The target is an aspartyl protease, with this sequence: MKLKYSSAALTFLLILITQSFSYAQQAKEVARIPFENHNGTIILTVKLNDFPRPLRLLFDTGADGMAVGQPLADSIGLKVARTQKASVVGGSMDISVSTGNTVHMGSFDFKNQSIAIFKEMHKEGTDGIIGNTLARHYIVKVDYDGKEMILYNFGDLEEKGGTAIPFSIPSGLFIIPGTLSITMDQPHTGNFVFDTGAAYNLICFRPFVKQHKLLVSGFKADSHGSTTSMGMSTPTFAGKAAAFSFAGMQPIKDMSVTLMAGGGQSESWNPGFDGSIGVGLISNYNFTINMQKKEIYIIPNKKNKK

Its binding site is a broad surface formed mostly by strands and loops, with a basic helical patch. The starting design is a 64-residue minibinder with three strands followed by two helices: MIVKIENEDGSVSTFIFPPFLKKVTREELKKAPKEILESMRKAGPIFFDEEDIEDVEEAFKNLD

This is the structural model for those sequences.
């Protein structure tokens, strides 16, 4: 007797295949990584390649990749694959790029990572940054209440009680809308980076500050600072705004903001966004970044519910 | 500081390094304007045009 495949056997096999695809639709947890919370900044402890000492990396959504300073790169023996120019306001700088790196996060290995090497890179209390390369490969959930980052494979992830914020990503950064009122009668809407690497509430870049006359429309500075690029120093001013809201969230009243007073005026150096929303605002929420849906899901955490 | 890196595939990666902000009193703010404005003028109009300088001058005048 010769066995023949029946229409029922082929139909049953097809059903089994489709059921396997249904399991692949759900997001599966692949890593759960504890982090240190330093006033909203997120520090991940990792190992890099075969280097025996742990590194403390800032989780930085204001960066489209990993970066370290040259002294650390030398001390841990990063192999440089190339040197190239990077563009900044007023010129360029040389950087090196290391490739083929493995980031060890507990039992989870994040392979084939590129690391930008800057001649000078100073982040207080950290060895470097890890940016949006994680979100390109995984759904990234940050739980400030539990102090852990959870990575999922792409797929369906049910989340309740919060808000899904659509973002655009024109240069590897998550851009969301915000509305700033220096005085209540002058609201200005802009496009801001969701920036876990910024230890402020909000910074506005000079084009936005200039366009809306923010420095001279009732703003009263209570502090000043600077940023430096190619030996040129750009003044900044911090003070209170009457209100700020992002992504349709409830406005924050009497909020500290930082306004840049110069630099970056030309189309040849246009950042493509108006400022950055920092951890002063972000750390009030647990959040989930989904690059496939192009959404950040946020929900108030215990800090915010006070 | 904003840094743009062109990748080998032609895409652009952006890195934001937030400004350092020194906390000062209002009295200290009032004493800084000459040095800041001189630095801005020395850097030249490619970095700071006349409106930038005027805005900073006005911001210092509005400290109270």
């Amino acid at each position: 007797m010769k066995l023949k495949y029946s229409s029922a056997a082929l139909t049953f096999l097809l059903i089994l295949i489709t059921q396997s695809f249904s399991y692949a639709q759900q997001a599966k947890e692949v890593a759960r990584i504890p982090f240190e919370n330093h006033n909203g900044t997120i520090i991940l402890t990792v190992k890099l390649n075969d280097f025996p000492r742990p590194l403390r990396l800032l989780f930085d959504t204001g960066a489209d990749g990993m970066a370290v300073g040259q002294p650390l790169a030398d001390s841990i023996g990063l192999k440089v694959a190339r040197t190239q120019k990077a563009s900044v306001v007023g010129g360029s700088m040389d950087i090196s790029v290391s490739t083929g790196n493995t980031v060890h996060m507990g039992s989870f290995d994040f392979k084939n990572q590129s690391i930008a090497i800057f001649k000078e890179m100073h982040k207080e209390g950290t060895d470097g940054i890890i940016g949006n390369t994680l979100a390109r490969h995984y759904i990234v959930k940050v739980d400030y209440d539990g102090k852990e980052m959870i990575l999922y494979n792409f797929g369906d992830l049910e989340e309740k009680g919060g808000t899904a914020i659509p973002f655009s990503i024109p240069s590897g950064l998550f851009i969301i809308p915000g509305t700033l009122s220096i005085t209540m009668d002058q609201p200005h809407t802009g496009n801001f980076v969701f920036d876990t690497g910024a230890a402020y509430n909000l910074i506005c870049f000079r084009p936005f500050v200039k366009q809306h006359k923010l420095l001279v429309s009732g703003f009263k500075a209570d502090s000043h600072g600077s940023t430096t690029s190619m030996g040129m120093s750009t003044p900044t001013f911090a003070g209170k705004a009457a209100a700020f809201s992002f992504a349709g969230m409830q406005p924050i009243k009497d909020m500290s903001v930082t306004l840049m007073a110069g630099g970056g005026q030309s189309e040849s150096w246009n950042p493509g966004f108006d400022g950055s929303i920092g951890v002063g605002l972000i750390s009030n929420y647990n959040f989930t970044i989904n690059m496939q849906k192009k959404e950040i899901y946020i929900i108030p955490n215990k800090k915010n519910k006070k | 500081m904003i840094v743009k890196i062109e990748n080998e595939d032609g895409s652009v990666s952006t890195f934001i390094f937030p400004p350092f902000l020194k906390k000062v009193t209002r009295e200290e703010l009032k004493k800084a304007p000459k040095e800041i404005l001189e630095s801005m003028r020395k850097a030249g109009p490619i970095f700071f045009d006349e409106e930038d300088i005027e805005d900073v001058e006005e911001a210092f005048k509005n400290l109270d």

All structures and outcomes here come from computational prediction, and real binding may differ. Each variant is compared with the template, the best design up to that point.

The mutation V56->I, in the binder's second helix, leaves predicted binding about the same. Isoleucine keeps valine's contact with target F237 and also reaches A261. The extra methylene group fits but brings no evident benefit, so the starting design remains the template.

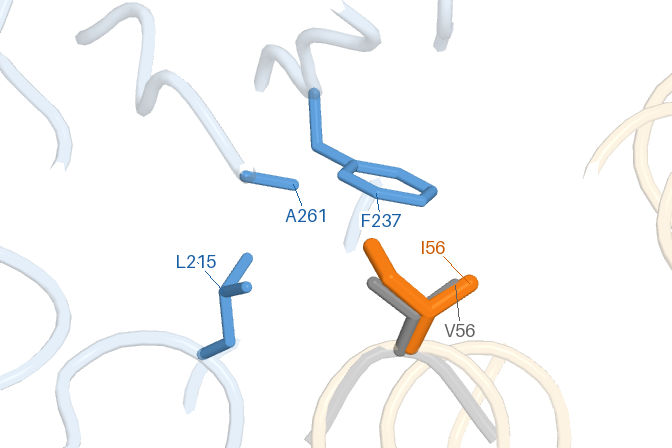
V56->I beside target L215, F237 and A261, with the old side chain gray, the new one orange and target residues blue. Each close-up shows one of several predicted models, with close polar atoms joined by dashes; a bond that most other predictions lack is treated as absent in the text.

The pair L21->F and F47->L also ranks level with the template. In the third strand, the ring at position 21 keeps target H224 and exchanges A238 for G225, T236 and T258. The smaller leucine at loop position 47 holds on to target M232 but loses V89, G90 and a backbone hydrogen bond to G263. Gains and losses may offset each other, and neither mutation is kept.

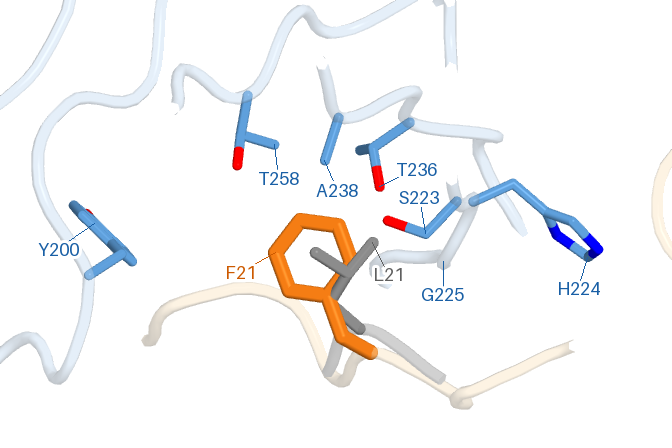
L21->F with target H224, G225, T236, A238 and T258.

With the loop mutations V24->T and I46->A, the design is a better predicted binder. Valine only grazes target residues 222 to 224, whereas threonine, similar in shape but bearing a hydroxyl, rests against H224 and hydrogen-bonds to its backbone. Position 46 goes from no stable contact to a faint one with target Q265. A polar group plausibly suits the exposed backbone near H224, but the two effects cannot be separated. This variant becomes the template.

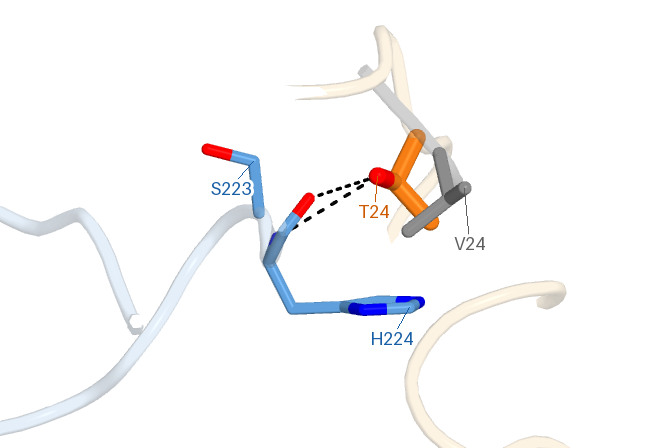
V24->T next to target S223 and H224.

Combining S13->N and T14->W in the second strand makes no appreciable difference to the prediction. Asparagine hydrogen-bonds to target D64 as serine does. Tryptophan keeps the backbone pairing with D64 but loses that with S171, and its ring reaches W269 and P271 while F273 drops away. Binder K4 also loses its contacts with target N270 and P271, so the added bulk seems to trade one set of interactions for another. The template stands.

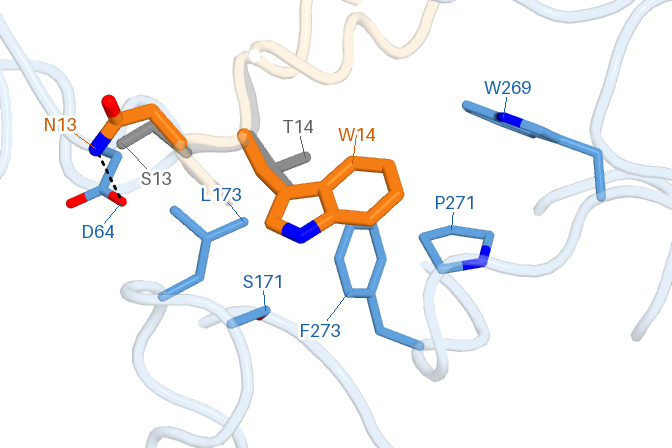
S13->N and T14->W among target D64, S171, L173, W269, P271 and F273.

L21->I comes out even with the template and is set aside. In the template, leucine touches target Y200 and H224, and its backbone hydrogen-bonds to Y200. Isoleucine lies against Y200 and T258 without that bond. The position appears to accept hydrophobic side chains of different shapes.

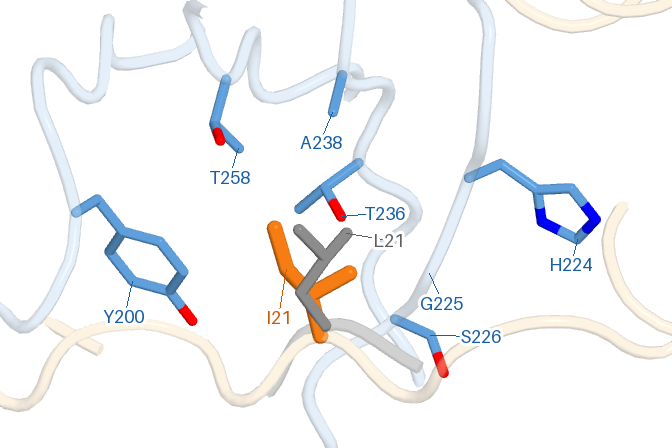
L21->I near target Y200, H224 and T258.

For F20->K, also in the third strand, the modelled interaction is about as strong as before. Phenylalanine's contact is a backbone hydrogen bond with target S226, which gives way to a salt bridge from lysine to target E124. The ring thus seems dispensable, and the template is unchanged.

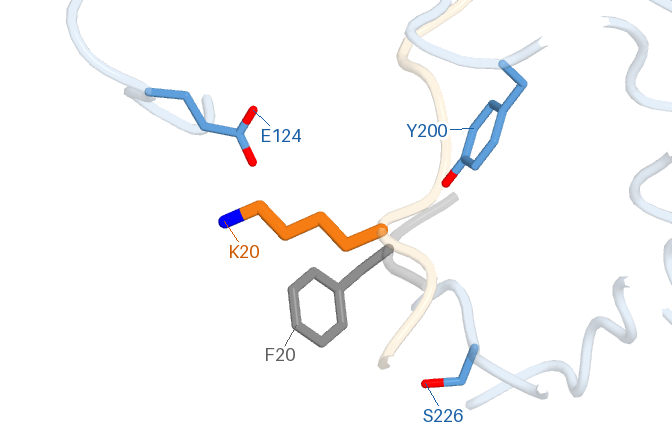
F20->K with target E124, Y200 and S226.

The variant carrying F15->E, I16->Q and F20->Y underperforms in silico. In the second strand, F15 covers target A63, D64, G65, A67 and I129, of which glutamate retains only A63. Glutamine at 16 preserves the backbone pairing with target G62 and the contact with F273, but gives up L173, V193 and F205. Tyrosine at 20 loses the bond to target S226, and the binder shifts on the target. Putting polar groups on a largely nonpolar surface, one of them an acid near target D64, is a likely cost, though no mutation is isolated. All three are discarded.

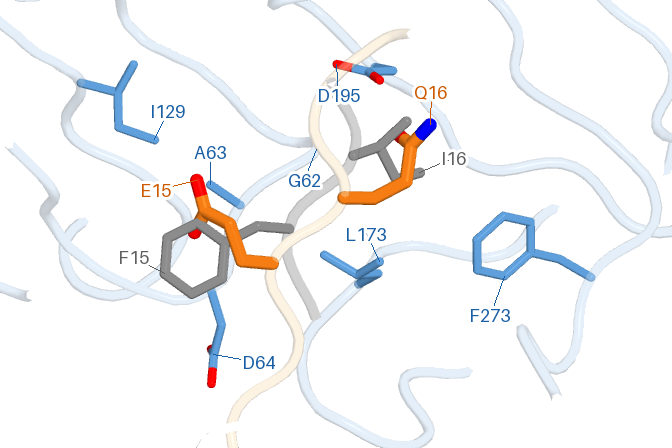
F15->E and I16->Q facing target G62, A63, D64, I129, L173 and F273.

In the first helix, L29->A neither improves nor worsens the ranking. Leucine lies against target A221, S223 and H224, while alanine just brushes H224. These contacts apparently add little in this template, which keeps its leucine.

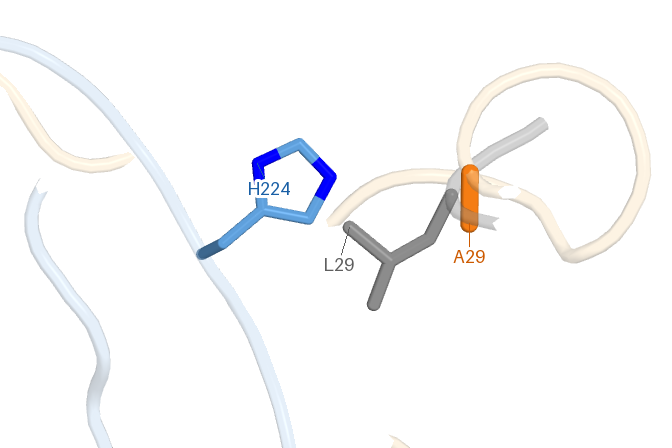
L29->A beside target H224, with the old binder superimposed on the new pose.

Together, F20->K, L21->I and A59->L come out ahead in the prediction. Lysine now only skims target G225 and S226, and isoleucine exchanges Y200 and H224 for T258. In the second helix, A59 scarcely reaches target L215, but leucine nestles among L215, F219, A221 and F237. Binder L29 and I36 also gain contact with target F237. The first two mutations are each neutral alone, so filling this hydrophobic hollow is an attractive explanation, but A59->L is not tested by itself and the gain belongs to the combination. All three enter the template.

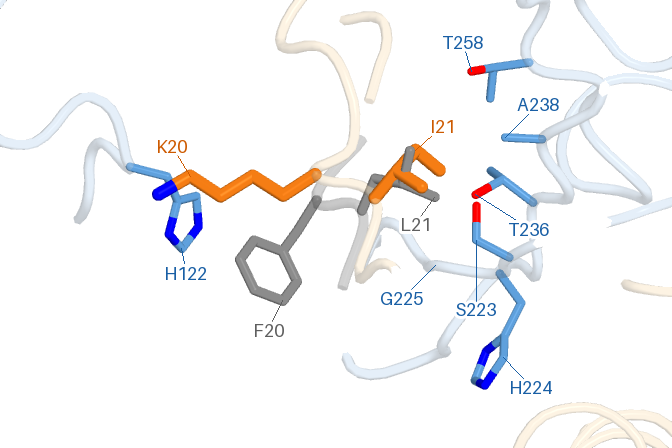
F20->K and L21->I near target H224, G225, T236 and T258.

M1->L with K23->H leaves the modelled interaction essentially unchanged. At the start of the first strand, leucine retains the contact with target S229 and the backbone hydrogen bond to T227, while swapping M93 for V88. Loop residue 23 hardly meets target S223 as lysine and has no lasting contact as histidine. Both changes seem tolerated, but neither is adopted.

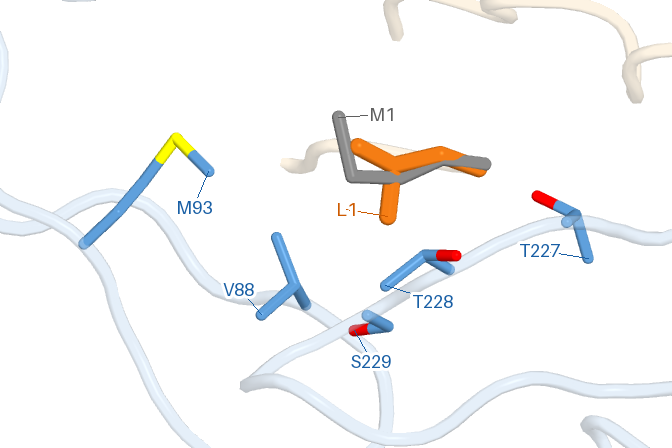
M1->L among target V88, M93, T227 and S229.

P33->A, in the first helix, ranks better. Neither residue has a stable contact with the target, so the interface does not explain the result. Alanine supplies the backbone NH that proline lacks and generally suits helices, so the benefit may lie in the binder's own fold. The mutation is carried forward.

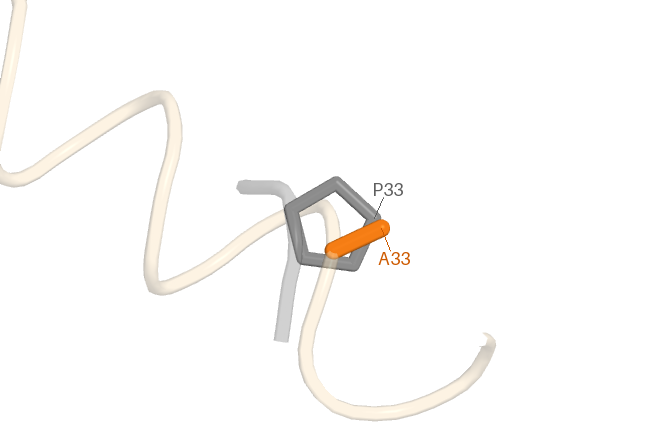
P33->A, with no target residue close enough to be shown.

T14->I, F17->L and I21->L together give a poorer predicted binder. Isoleucine at 14 still touches target L173 and F273 and pairs with the backbone of D64, but no longer with that of S171. At 17, in the second strand, leucine loses phenylalanine's contacts with target F118 and K123. Leucine at 21 makes only glancing contacts, including with target T258. This variant cannot show which loss matters most, and it is dropped.

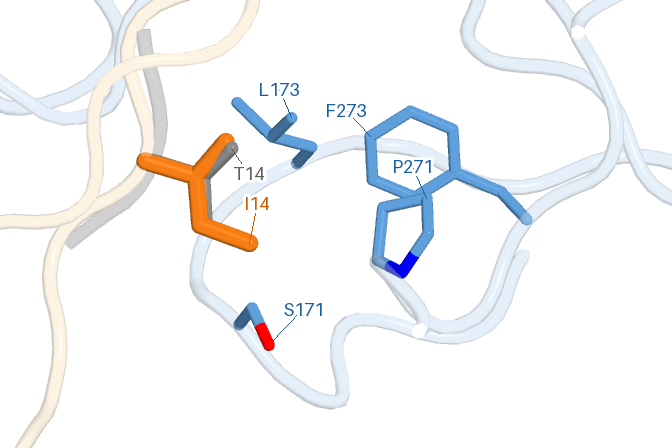
T14->I beside target S171, L173, P271 and F273.

F17->L on its own also comes out behind in the prediction. Here leucine reaches target F118 but not K123, and the binder's neighbouring F15 and P18 lose target I129 and Y200, respectively. The larger, flat ring probably spans this site better and helps seat the strand. This mutation could therefore account for at least part of the preceding result, and the template keeps F17.

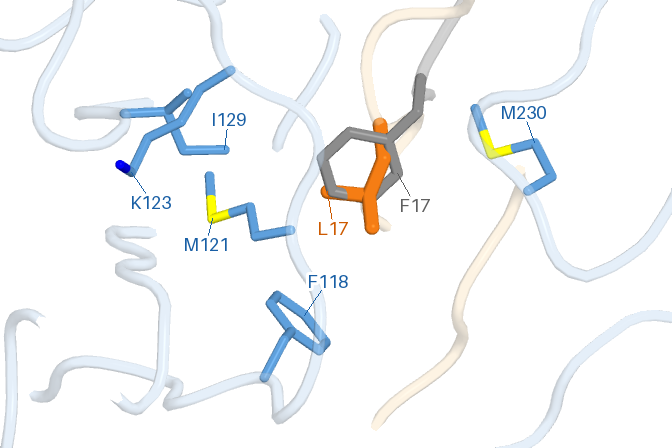
F17->L with target F118, M121, K123 and I129.

With K22->Y, N62->R and L63->K, the modelled interaction gets weaker. Tyrosine maintains the third strand's backbone pairing with target H224 and adds packing against H224 and G225. At the end of the second helix, arginine replaces a backbone hydrogen bond to target K220 with bonds to the backbones of L215, V216 and F219. Lysine at 63 loses leucine's contact with target A221. Lost nonpolar packing, or added positive charge near target K220, may outweigh the new bonds, but the causes are not separable. These mutations are not retained.

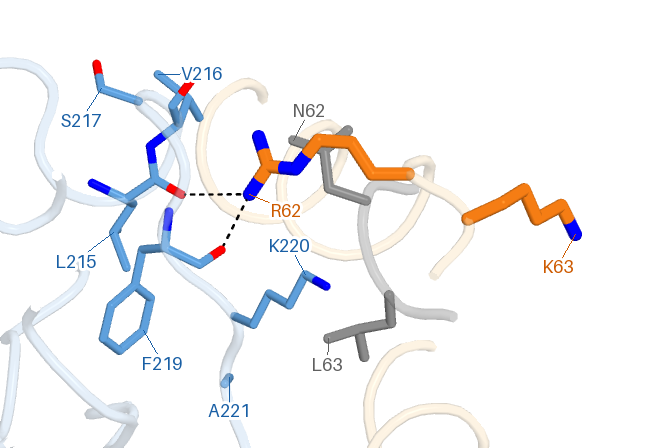
N62->R and L63->K along target L215, V216, F219, K220 and A221.

The best design overall carries F20->K, L21->I, V24->T, P33->A, I46->A and A59->L. It is a far better predicted binder than the starting design, and its interface is modelled with confidence. Its sequence is: MIVKIENEDGSVSTFIFPPKIKKTTREELKKAAKEILESMRKAGPAFFDEEDIEDVEELFKNLD

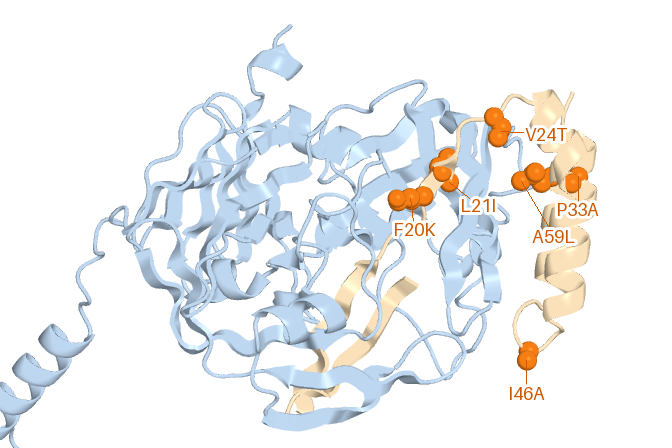
The final complex, with the target pale blue, the binder pale orange and side chains that differ from the start as orange spheres.

For this target, the predictions favor a binder whose strands pair with the target backbone and present hydrophobic side chains. Binder positions 4, 14, 16 and 22 make those pairings, with target S87, D64 and S171, G62, and H224, respectively. The clearest side-chain preference is for phenylalanine over leucine at 17, against target F118 and K123. Nonpolar residues also appear preferable at 15, facing target A67 and I129, and at 16, facing L173, V193 and F273.

Beyond the strands, the favored design has a small hydroxyl-bearing residue at 24 near target H224, alanine rather than proline at 33, and leucine at 59 in the hollow formed by target L215, F219 and F237. Acidic binder residues 49, 51, 52 and 55 complement target R206, K210 and K213, although no variant tests them. Positions 20, 21 and 56 seem permissive. The changes to avoid are leucine at 17 and, on the weaker evidence of combined mutations, polar residues at 15 and 16 and basic ones at 62 and 63.